Changing a nanobody against an autophagy-related protein from Blepharisma stoltei

The surface that the binder covered was an exposed strand edge and the helices on either side of it, where hydrophobic patches lay among charged side chains. It belonged to an autophagy-related protein from Blepharisma stoltei, possibly one domain of it, and the binder was a nanobody (VHH).

Target sequence: MMEFKKEMPEFETRRLEANRLLEVHPTKLPIIVEPISSKNNAYGFIQNRFLVPKNYTFHEFIFHLRRRLELDRTDALYVLVSQKHLPALDRNMISVYGEFQDPDGFLYVNYSSEAILG

Starting nanobody: QVQLQESGGGLVQAGGSLRLSCAASGSVSSLDIMGWYRQAPGKEREFVAGISSDGTTNYADSVKGRFTISRDNDTVYLQMNSLKPEDTAVYYCAASLFYFPDPSDFGSYWGQGTQVTVSS

Backbone model:
Amino acid sequence: MMEFKKEMPEFETRRLEANRLLEVHPTKLPIIVEPISSKNNAYGFIQNRFLVPKNYTFHEFIFHLRRRLELDRTDALYVLVSQKHLPALDRNMISVYGEFQDPDGFLYVNYSSEAILG
Amino acid sequence: QVQLQESGGGLVQAGGSLRLSCAASGSVSSLDIMGWYRQAPGKEREFVAGISSDGTTNYADSVKGRFTISRDNDTVYLQMNSLKPEDTAVYYCAASLFYFPDPSDFGSYWGQGTQVTVSS
Repeated sequence: MMEFKKEMPEFETRRLEANRLLEVHPTKLPIIVEPISSKNNAYGFIQNRFLVPKNYTFHEFIFHLRRRLELDRTDALYVLVSQKHLPALDRNMISVYGEFQDPDGFLYVNYSSEAILG
Repeated sequence: QVQLQESGGGLVQAGGSLRLSCAASGSVSSLDIMGWYRQAPGKEREFVAGISSDGTTNYADSVKGRFTISRDNDTVYLQMNSLKPEDTAVYYCAASLFYFPDPSDFGSYWGQGTQVTVSS
């Protein structure tokens, strides 16, 4: 289970919070970023919560994620959206959010220091 | 719920200094960005300064070099030096649980405001 969902276990509470964030920040998207597993991730378990401009590309989002994780350019970073998808880097975040948002209104992104095998 | 309480406002002569504080309480674990906005009479509320949990700071151009934001866990401070009459405003503390790559509008929770008046 995602750590954010453990912190806010009630679906209805998460849905209300996502809706509130979208109303207060209409140009932004609520994204929950977590490691796939603390046991298999050299970068440790760090939960990050982002409000990202709708017009960012997925590439721009990844750039900010790398900076937030304090990664240098030689550090590997592999991501999955909704636990199994890798969007094209040039997609706008509003498009990615529209396709892959969770029923609770957040977009969930997982990262790993190791390649993710399907 | 997160509650924000400002303090430190008041009346000061031009050229003087004030230090604002804002303490967060309630469900404050994992607050990311905290900072300050201000609203002068007849004007729209404007961003003043913000500080993220990683220590990254941002300032409005109008206050750079004069104001300094700092943070100790769930308390944020604004040191205001070289105050001018145009700095007269109600100053609002603001916070969010979320990181904003573009921090120009981060206010998810708001304080009640504290009046700063700078006399000429």

All structures and effects here were computed, and none was confirmed by experiment. Residues are numbered sequentially along each chain, without an antibody numbering scheme.

At the start, the binder's CDR3 loop lay along the target strand at R49 and L51, with its F98, Y99, F100 and P101 resting on the surface. The starting design served as the first lead. Every mutant was built on the current lead and compared with it, and changes always refer to binder residues.

Mutant 1 combined D54T+F100L+P101I+S108E. In the current lead, D54 in CDR2 formed a salt bridge with target R68, and S108 in CDR3 hydrogen-bonded to target H25. F100 lay against the target's H25, K28 and L51, and P101 against its F50, V52, Y56 and H64. For binding to the target, the set was predicted to be strongly detrimental. No reliable binding mode emerged. Losing a charge pair while reshaping CDR3 may have been too much, but no single change could be blamed.

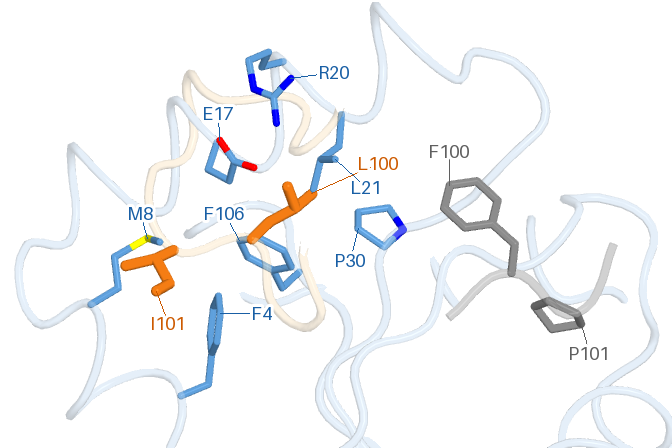
F100L and P101I overlaid on the lead's pose, with old side chains in gray, new ones in orange and target residues, including E17, R20 and L21, in blue. The close-ups each come from a single predicted structure, whose polar contacts are dashed; the discussion ignores those that don't recur across predictions.

Mutant 2 carried F98S+Y99R at the heart of CDR3. F98 had nestled among the target's L21, I32, R49, F50, L51 and F106. Y99 had paired its backbone with target R49 and L51, laying its ring on F50 and R68. Introducing these changes sharply lowered predicted affinity, and the binder could not be placed with confidence. Serine probably left the hydrophobic pocket empty, while arginine may have been repelled by target R68.

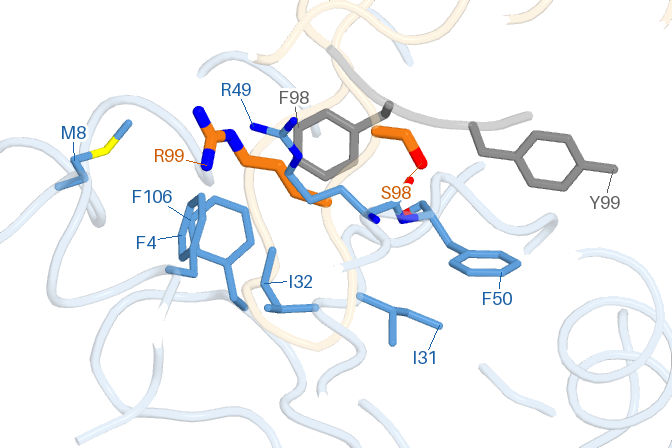
F98S and Y99R overlaid on the lead's pose near target I32, R49, F50 and F106.

Mutant 3 was F100I, replacing the ring that touched target H25, K28 and L51. With it installed, the nanobody was modelled as a roughly equivalent binder, and the lead was retained. Isoleucine still reached K28 and L51 but missed H25, and the binder's P101 lost contact with target F50. A branched hydrophobic side chain apparently sufficed here.

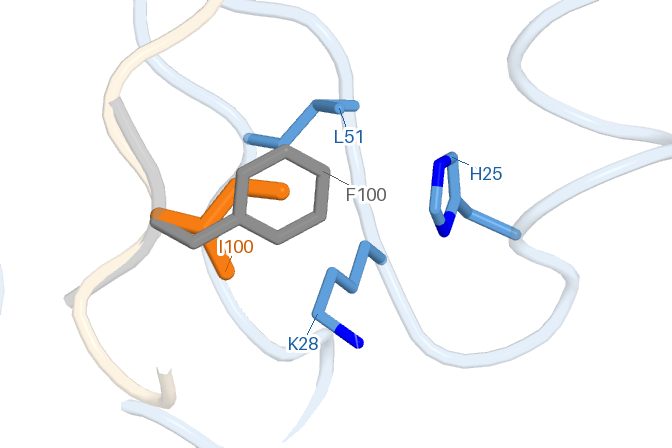
F100I beside target H25, K28 and L51.

Mutant 4 was F98E, in the pocket where phenylalanine met target L21, I32, L51 and their neighbors. Here the effect was a steep fall in computed affinity, with no dependable pose. Burying a carboxylate among hydrophobic groups is costly, and nearby target R49 apparently could not compensate.

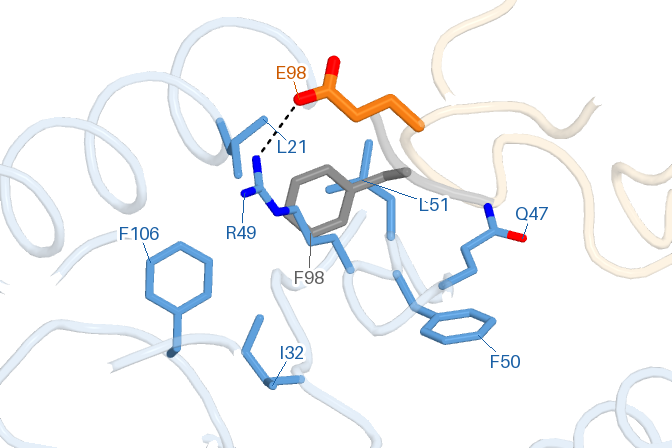
F98E among target L21, I32, R49, L51 and F106.

Mutant 5 made the change I33L in CDR1, where isoleucine had no consistent contact with the target. For binding, it was predicted to be detrimental, and the placement became uncertain. The contacts did not explain this, although the residue might have helped to hold the loops in shape.

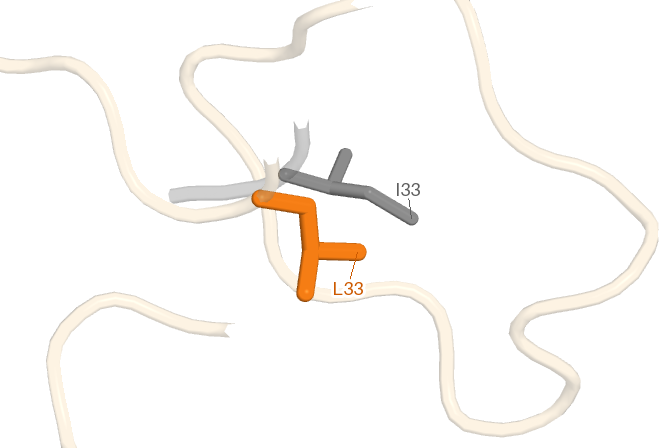
I33L, with no target residue close enough to be drawn.

Mutant 6 paired F100E+S108R. Both original residues touched target H25, and F100 also covered target K28 and L51. Introducing the pair greatly lowered modelled affinity and left no convincing pose. Glutamate would have been a poor cover for L51, and arginine may have brought positive charge too near target R20, though neither was tested alone.

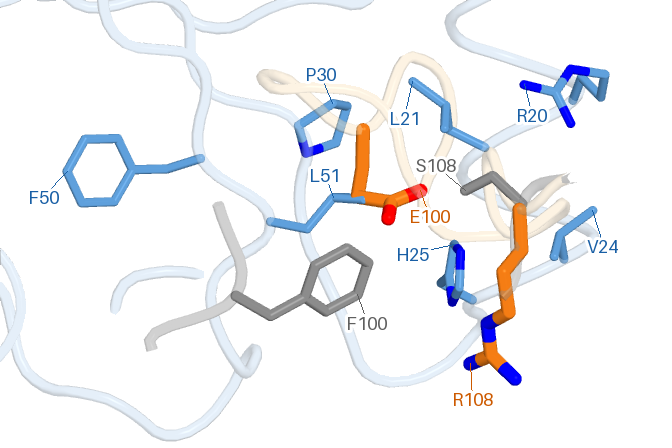
F100E and S108R overlaid on the lead's pose near target R20, H25 and L51.

Mutant 7 was S53E in CDR2, where serine only grazed target R68. With glutamate installed, the nanobody was expected to be an inferior binder. No reliable pose was found, so the cause stayed unclear. An opposite charge nearby was evidently no guarantee of a useful salt bridge.

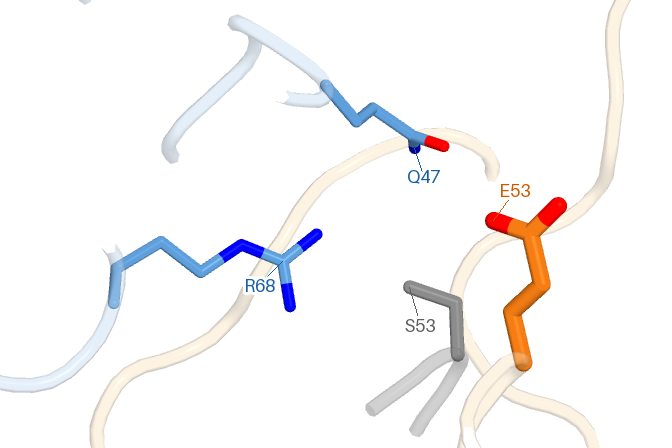
S53E near target Q47 and R68.

Mutant 8 joined F98Y+S108D. F98 had filled the pocket by target L21 and L51, and S108 had hydrogen-bonded to target H25. Together the changes raised predicted affinity by a large margin, and this mutant became the current lead. Tyrosine stayed against the target's L21, R49 and L51 and added a hydrogen bond to E17. Aspartate kept the bond to H25 and gained a salt bridge with target R20. These additions plausibly outweighed the loss of the binder's S30 bond to target R49 and its P101 contact with target F50.

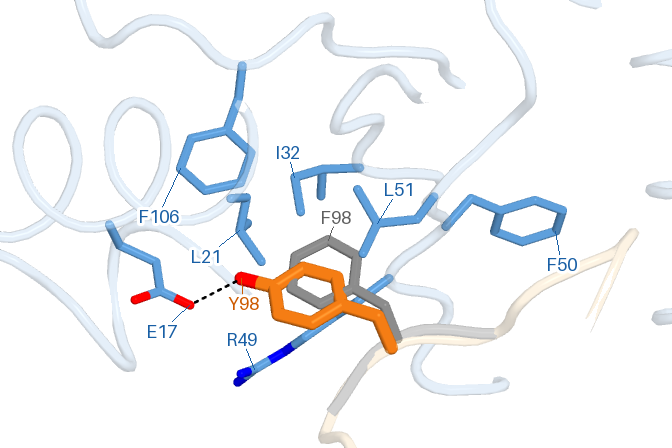
F98Y among target E17, L21, R49, L51 and F106.

Mutant 9 carried S52V+Y98I. S52 in CDR2 had just brushed target R68, while Y98 occupied the pocket and bonded to target E17. For binding, the pair was computed to be severely detrimental, and no trustworthy pose remained. Isoleucine offered neither a flat ring nor a hydroxyl, a likely cause, although valine may have contributed.

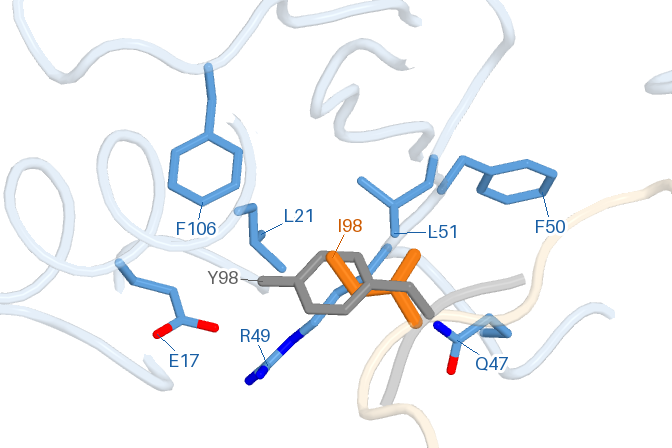
Y98I near target E17, L21, R49 and L51.

Mutant 10 was D32E, lengthening a CDR1 side chain that formed a salt bridge with target R68. Introducing it raised predicted affinity, and it was carried forward into the current lead. Glutamate kept the bridge, while the binder's P101 gained contact with target P53 and its Y109 settled against target R20 with a hydrogen bond. Binder D54 lost its bridge to R68, and binder D105 a backbone bond to target H25. The extra reach may have let the whole nanobody sit more favorably.

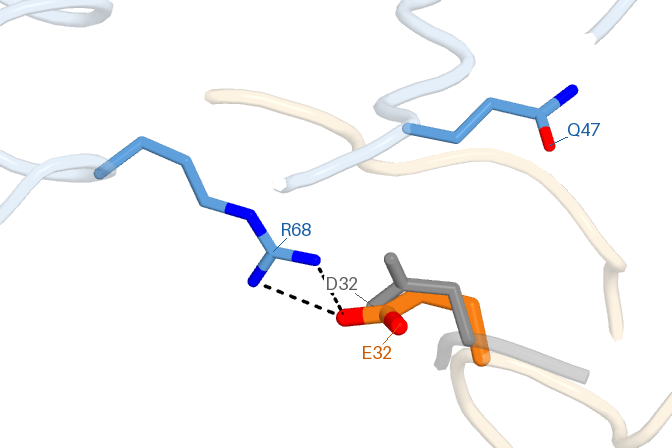
D32E near target Q47 and R68.

Mutant 11 was Y98F, removing only the hydroxyl that bonded to target E17. With this reversion, the nanobody was modelled as a far inferior binder. The ring still sat in the pocket, but the E17 bond vanished and binder P101 left target P53. Because the change stood alone, it was good evidence that the hydroxyl mattered.

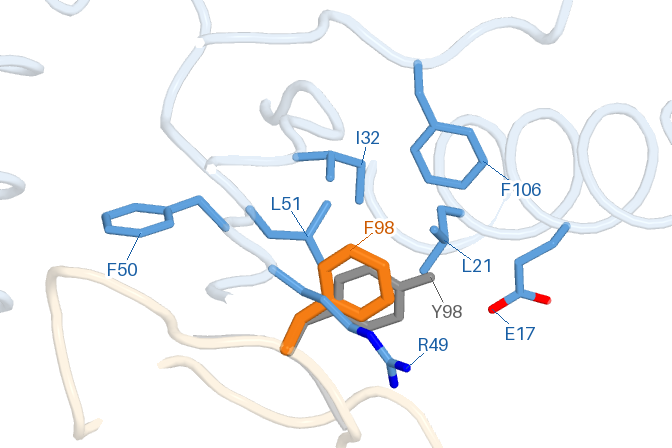
Y98F among target E17, L21, R49, F50 and L51.

Mutant 12 combined N58Y+Y98F. N58 in CDR2 had no lasting target contact, whereas Y98 bonded to target E17. The result was a large drop in expected affinity. The new Y58 found no steady partner, and F98 again lacked the E17 bond, which was probably enough to account for the drop.

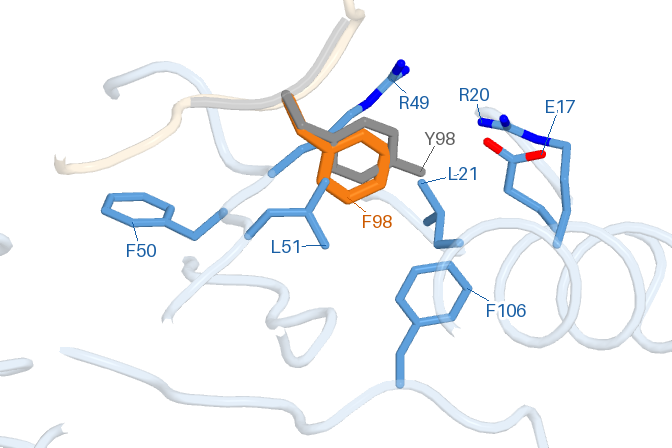
Y98F near target E17, R20, L21 and L51.

Mutant 13 made the changes Y99F+D108S. Y99 had paired with the target strand and rested on F50 and R68, while D108 had engaged target R20 and H25. For binding, the combination was predicted to be highly detrimental. F99 preserved the tyrosine's contacts. S108 still bonded to H25 but lost the R20 salt bridge, and binder P101 slipped off target P53. The missing charge was the likelier cause, though it was not isolated.

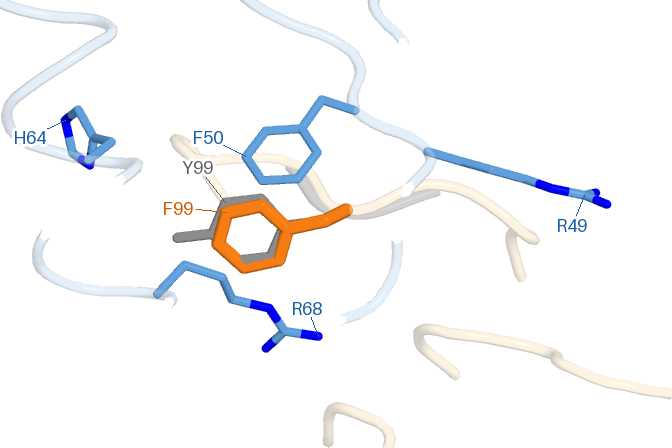
Y99F beside target R49, F50, H64 and R68.

Mutant 14 carried Y98K+Y99I, replacing the rings that filled the pocket by target E17 and covered target F50. Introducing them drastically lowered computed affinity, and no credible pose was obtained. Lysine could in principle have paired with E17, but it probably could not replace an aromatic ring against the pocket's hydrophobic walls.

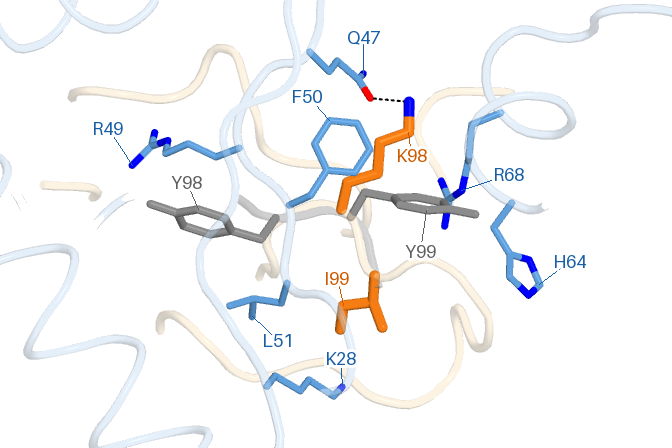
Y98K and Y99I near target R49, F50, L51 and R68.

Mutant 15 combined E32D+L97V+F100Y+Y109R. E32 had bridged to target R68, and L97 had lightly touched target R49. F100 had covered the target's H25, K28 and L51, and Y109 had bonded to its R20. With these changes, the nanobody was predicted to be an inferior binder. D32 kept the bridge, V97 made a backbone bond to target Q47, and Y100 added a bond to H25. However, R109 sat close to the like-charged R20, and binder D108 lost its H25 bond. Repulsion and the shorter acid at 32 may both have offset the gains.

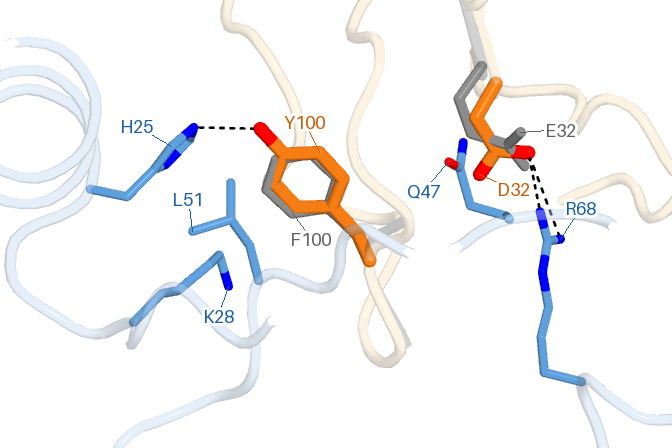
F100Y and E32D with target H25, K28, L51 and R68.

Mutant 16 was Y98F+F100S+F106I+D108G, all in CDR3. Y98 had bonded to target E17, F100 had covered target H25, K28 and L51, and D108 had bridged to target R20. The binder's own F106 had no steady contact. This set cut modelled affinity heavily. S100 made hydrogen bonds to K28 and the L51 backbone, and I106 a backbone bond to H25. These apparently could not make up for losing the E17 bond and the hold of both D108 and Y109 on R20.

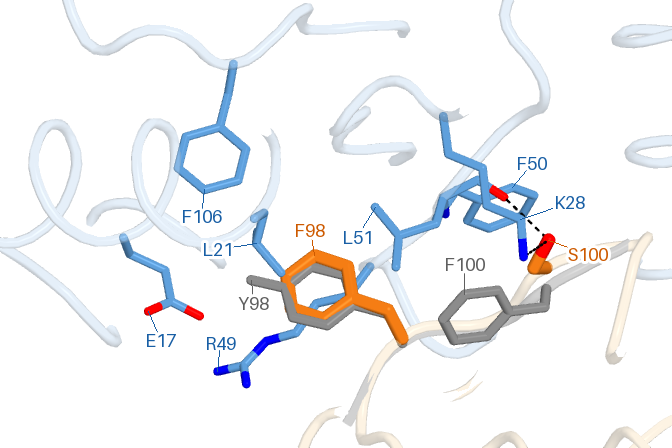
Y98F and F100S near target E17, L21, K28 and L51.

Mutant 17 brought together V28I+S29F+T56R+L97S. V28 in CDR1 and T56 in CDR2 had no steady target contacts, and S29 and L97 only skimmed target R49. For binding, the set was predicted to be beneficial, and it became the current lead. F29 lay against the target's F4, E7, M8 and R49, with I28 brushing E7 and M8. R56 formed a salt bridge with target E70, and both S97 and the unchanged S30 made backbone hydrogen bonds to R49. Widening the interface probably helped, but the credit could not be divided.

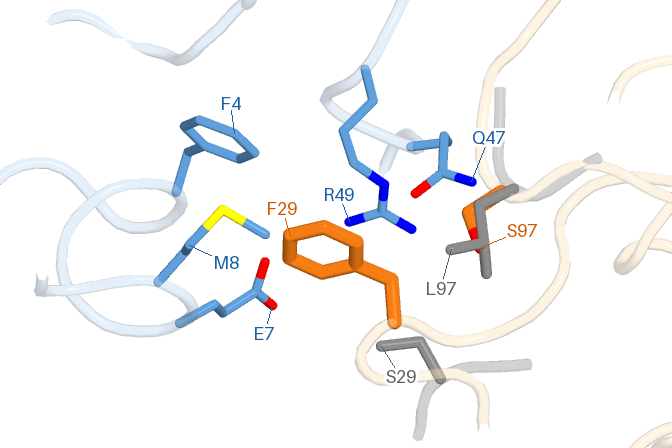
S29F and L97S near target F4, E7, M8 and R49.

Mutant 18 was D105T, at a CDR3 position that formed a salt bridge with target K28. Introducing it lowered predicted affinity substantially. Threonine still hydrogen-bonded to K28, but the charge pairing was gone, and binder P101 lost target P53. A neutral partner seemed a poor substitute beside this lysine.

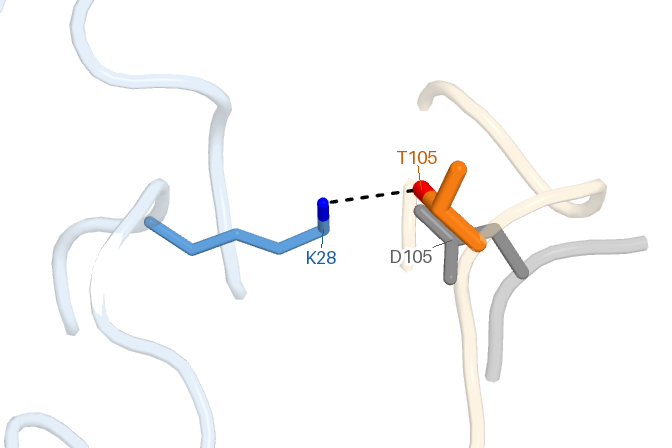
D105T beside target K28.

The best design overall was mutant 17, which differed from the start by V28I+S29F+D32E+T56R+L97S+F98Y+S108D. It had a confidently modelled interface and was predicted to bind far better than the starting nanobody.

Final nanobody: QVQLQESGGGLVQAGGSLRLSCAASGSIFSLEIMGWYRQAPGKEREFVAGISSDGRTNYADSVKGRFTISRDNDTVYLQMNSLKPEDTAVYYCAASSYYFPDPSDFGDYWGQGTQVTVSS

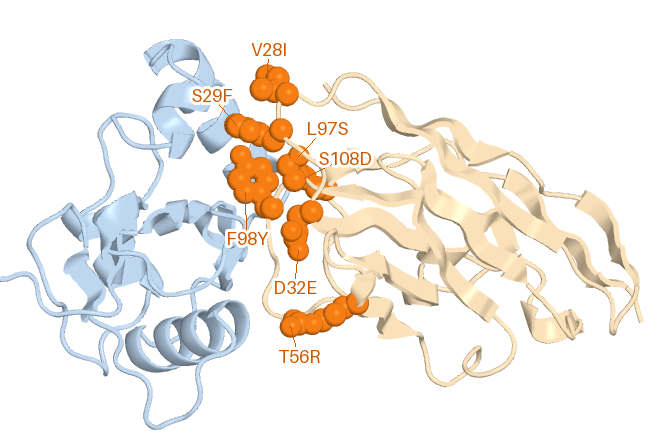
The whole final complex, with the target in pale blue, the binder in pale orange and side chains that differ from the start as orange spheres.

Against this target, the predictions favored a CDR3 that paired with the strand at R49 and L51 and anchored itself with hydrophobic side chains. Binder position 98 did best with tyrosine, whose ring filled the pocket by target L21 and L51 while its hydroxyl reached E17. An aromatic ring at 99 covered target F50, and proline at 101 fitted against target V52, P53, Y56 and H64. Position 100 accepted either phenylalanine or isoleucine.

Around that core, the predictions favored acids facing the target's basic residues: glutamate at 32 for R68, aspartate at 105 for K28, and aspartate at 108 for R20, supported by tyrosine at 109. Phenylalanine at 29 by target F4 and M8, and arginine at 56 opposite target E70, were favored only as part of a group. The things to avoid were charged or non-aromatic residues at 98, loss of that position's hydroxyl, neutralizing 105 and, probably, neutralizing 108 or placing arginine near target R20. Even changes with little or no direct contact, such as I33L and S53E, were predicted to weaken binding.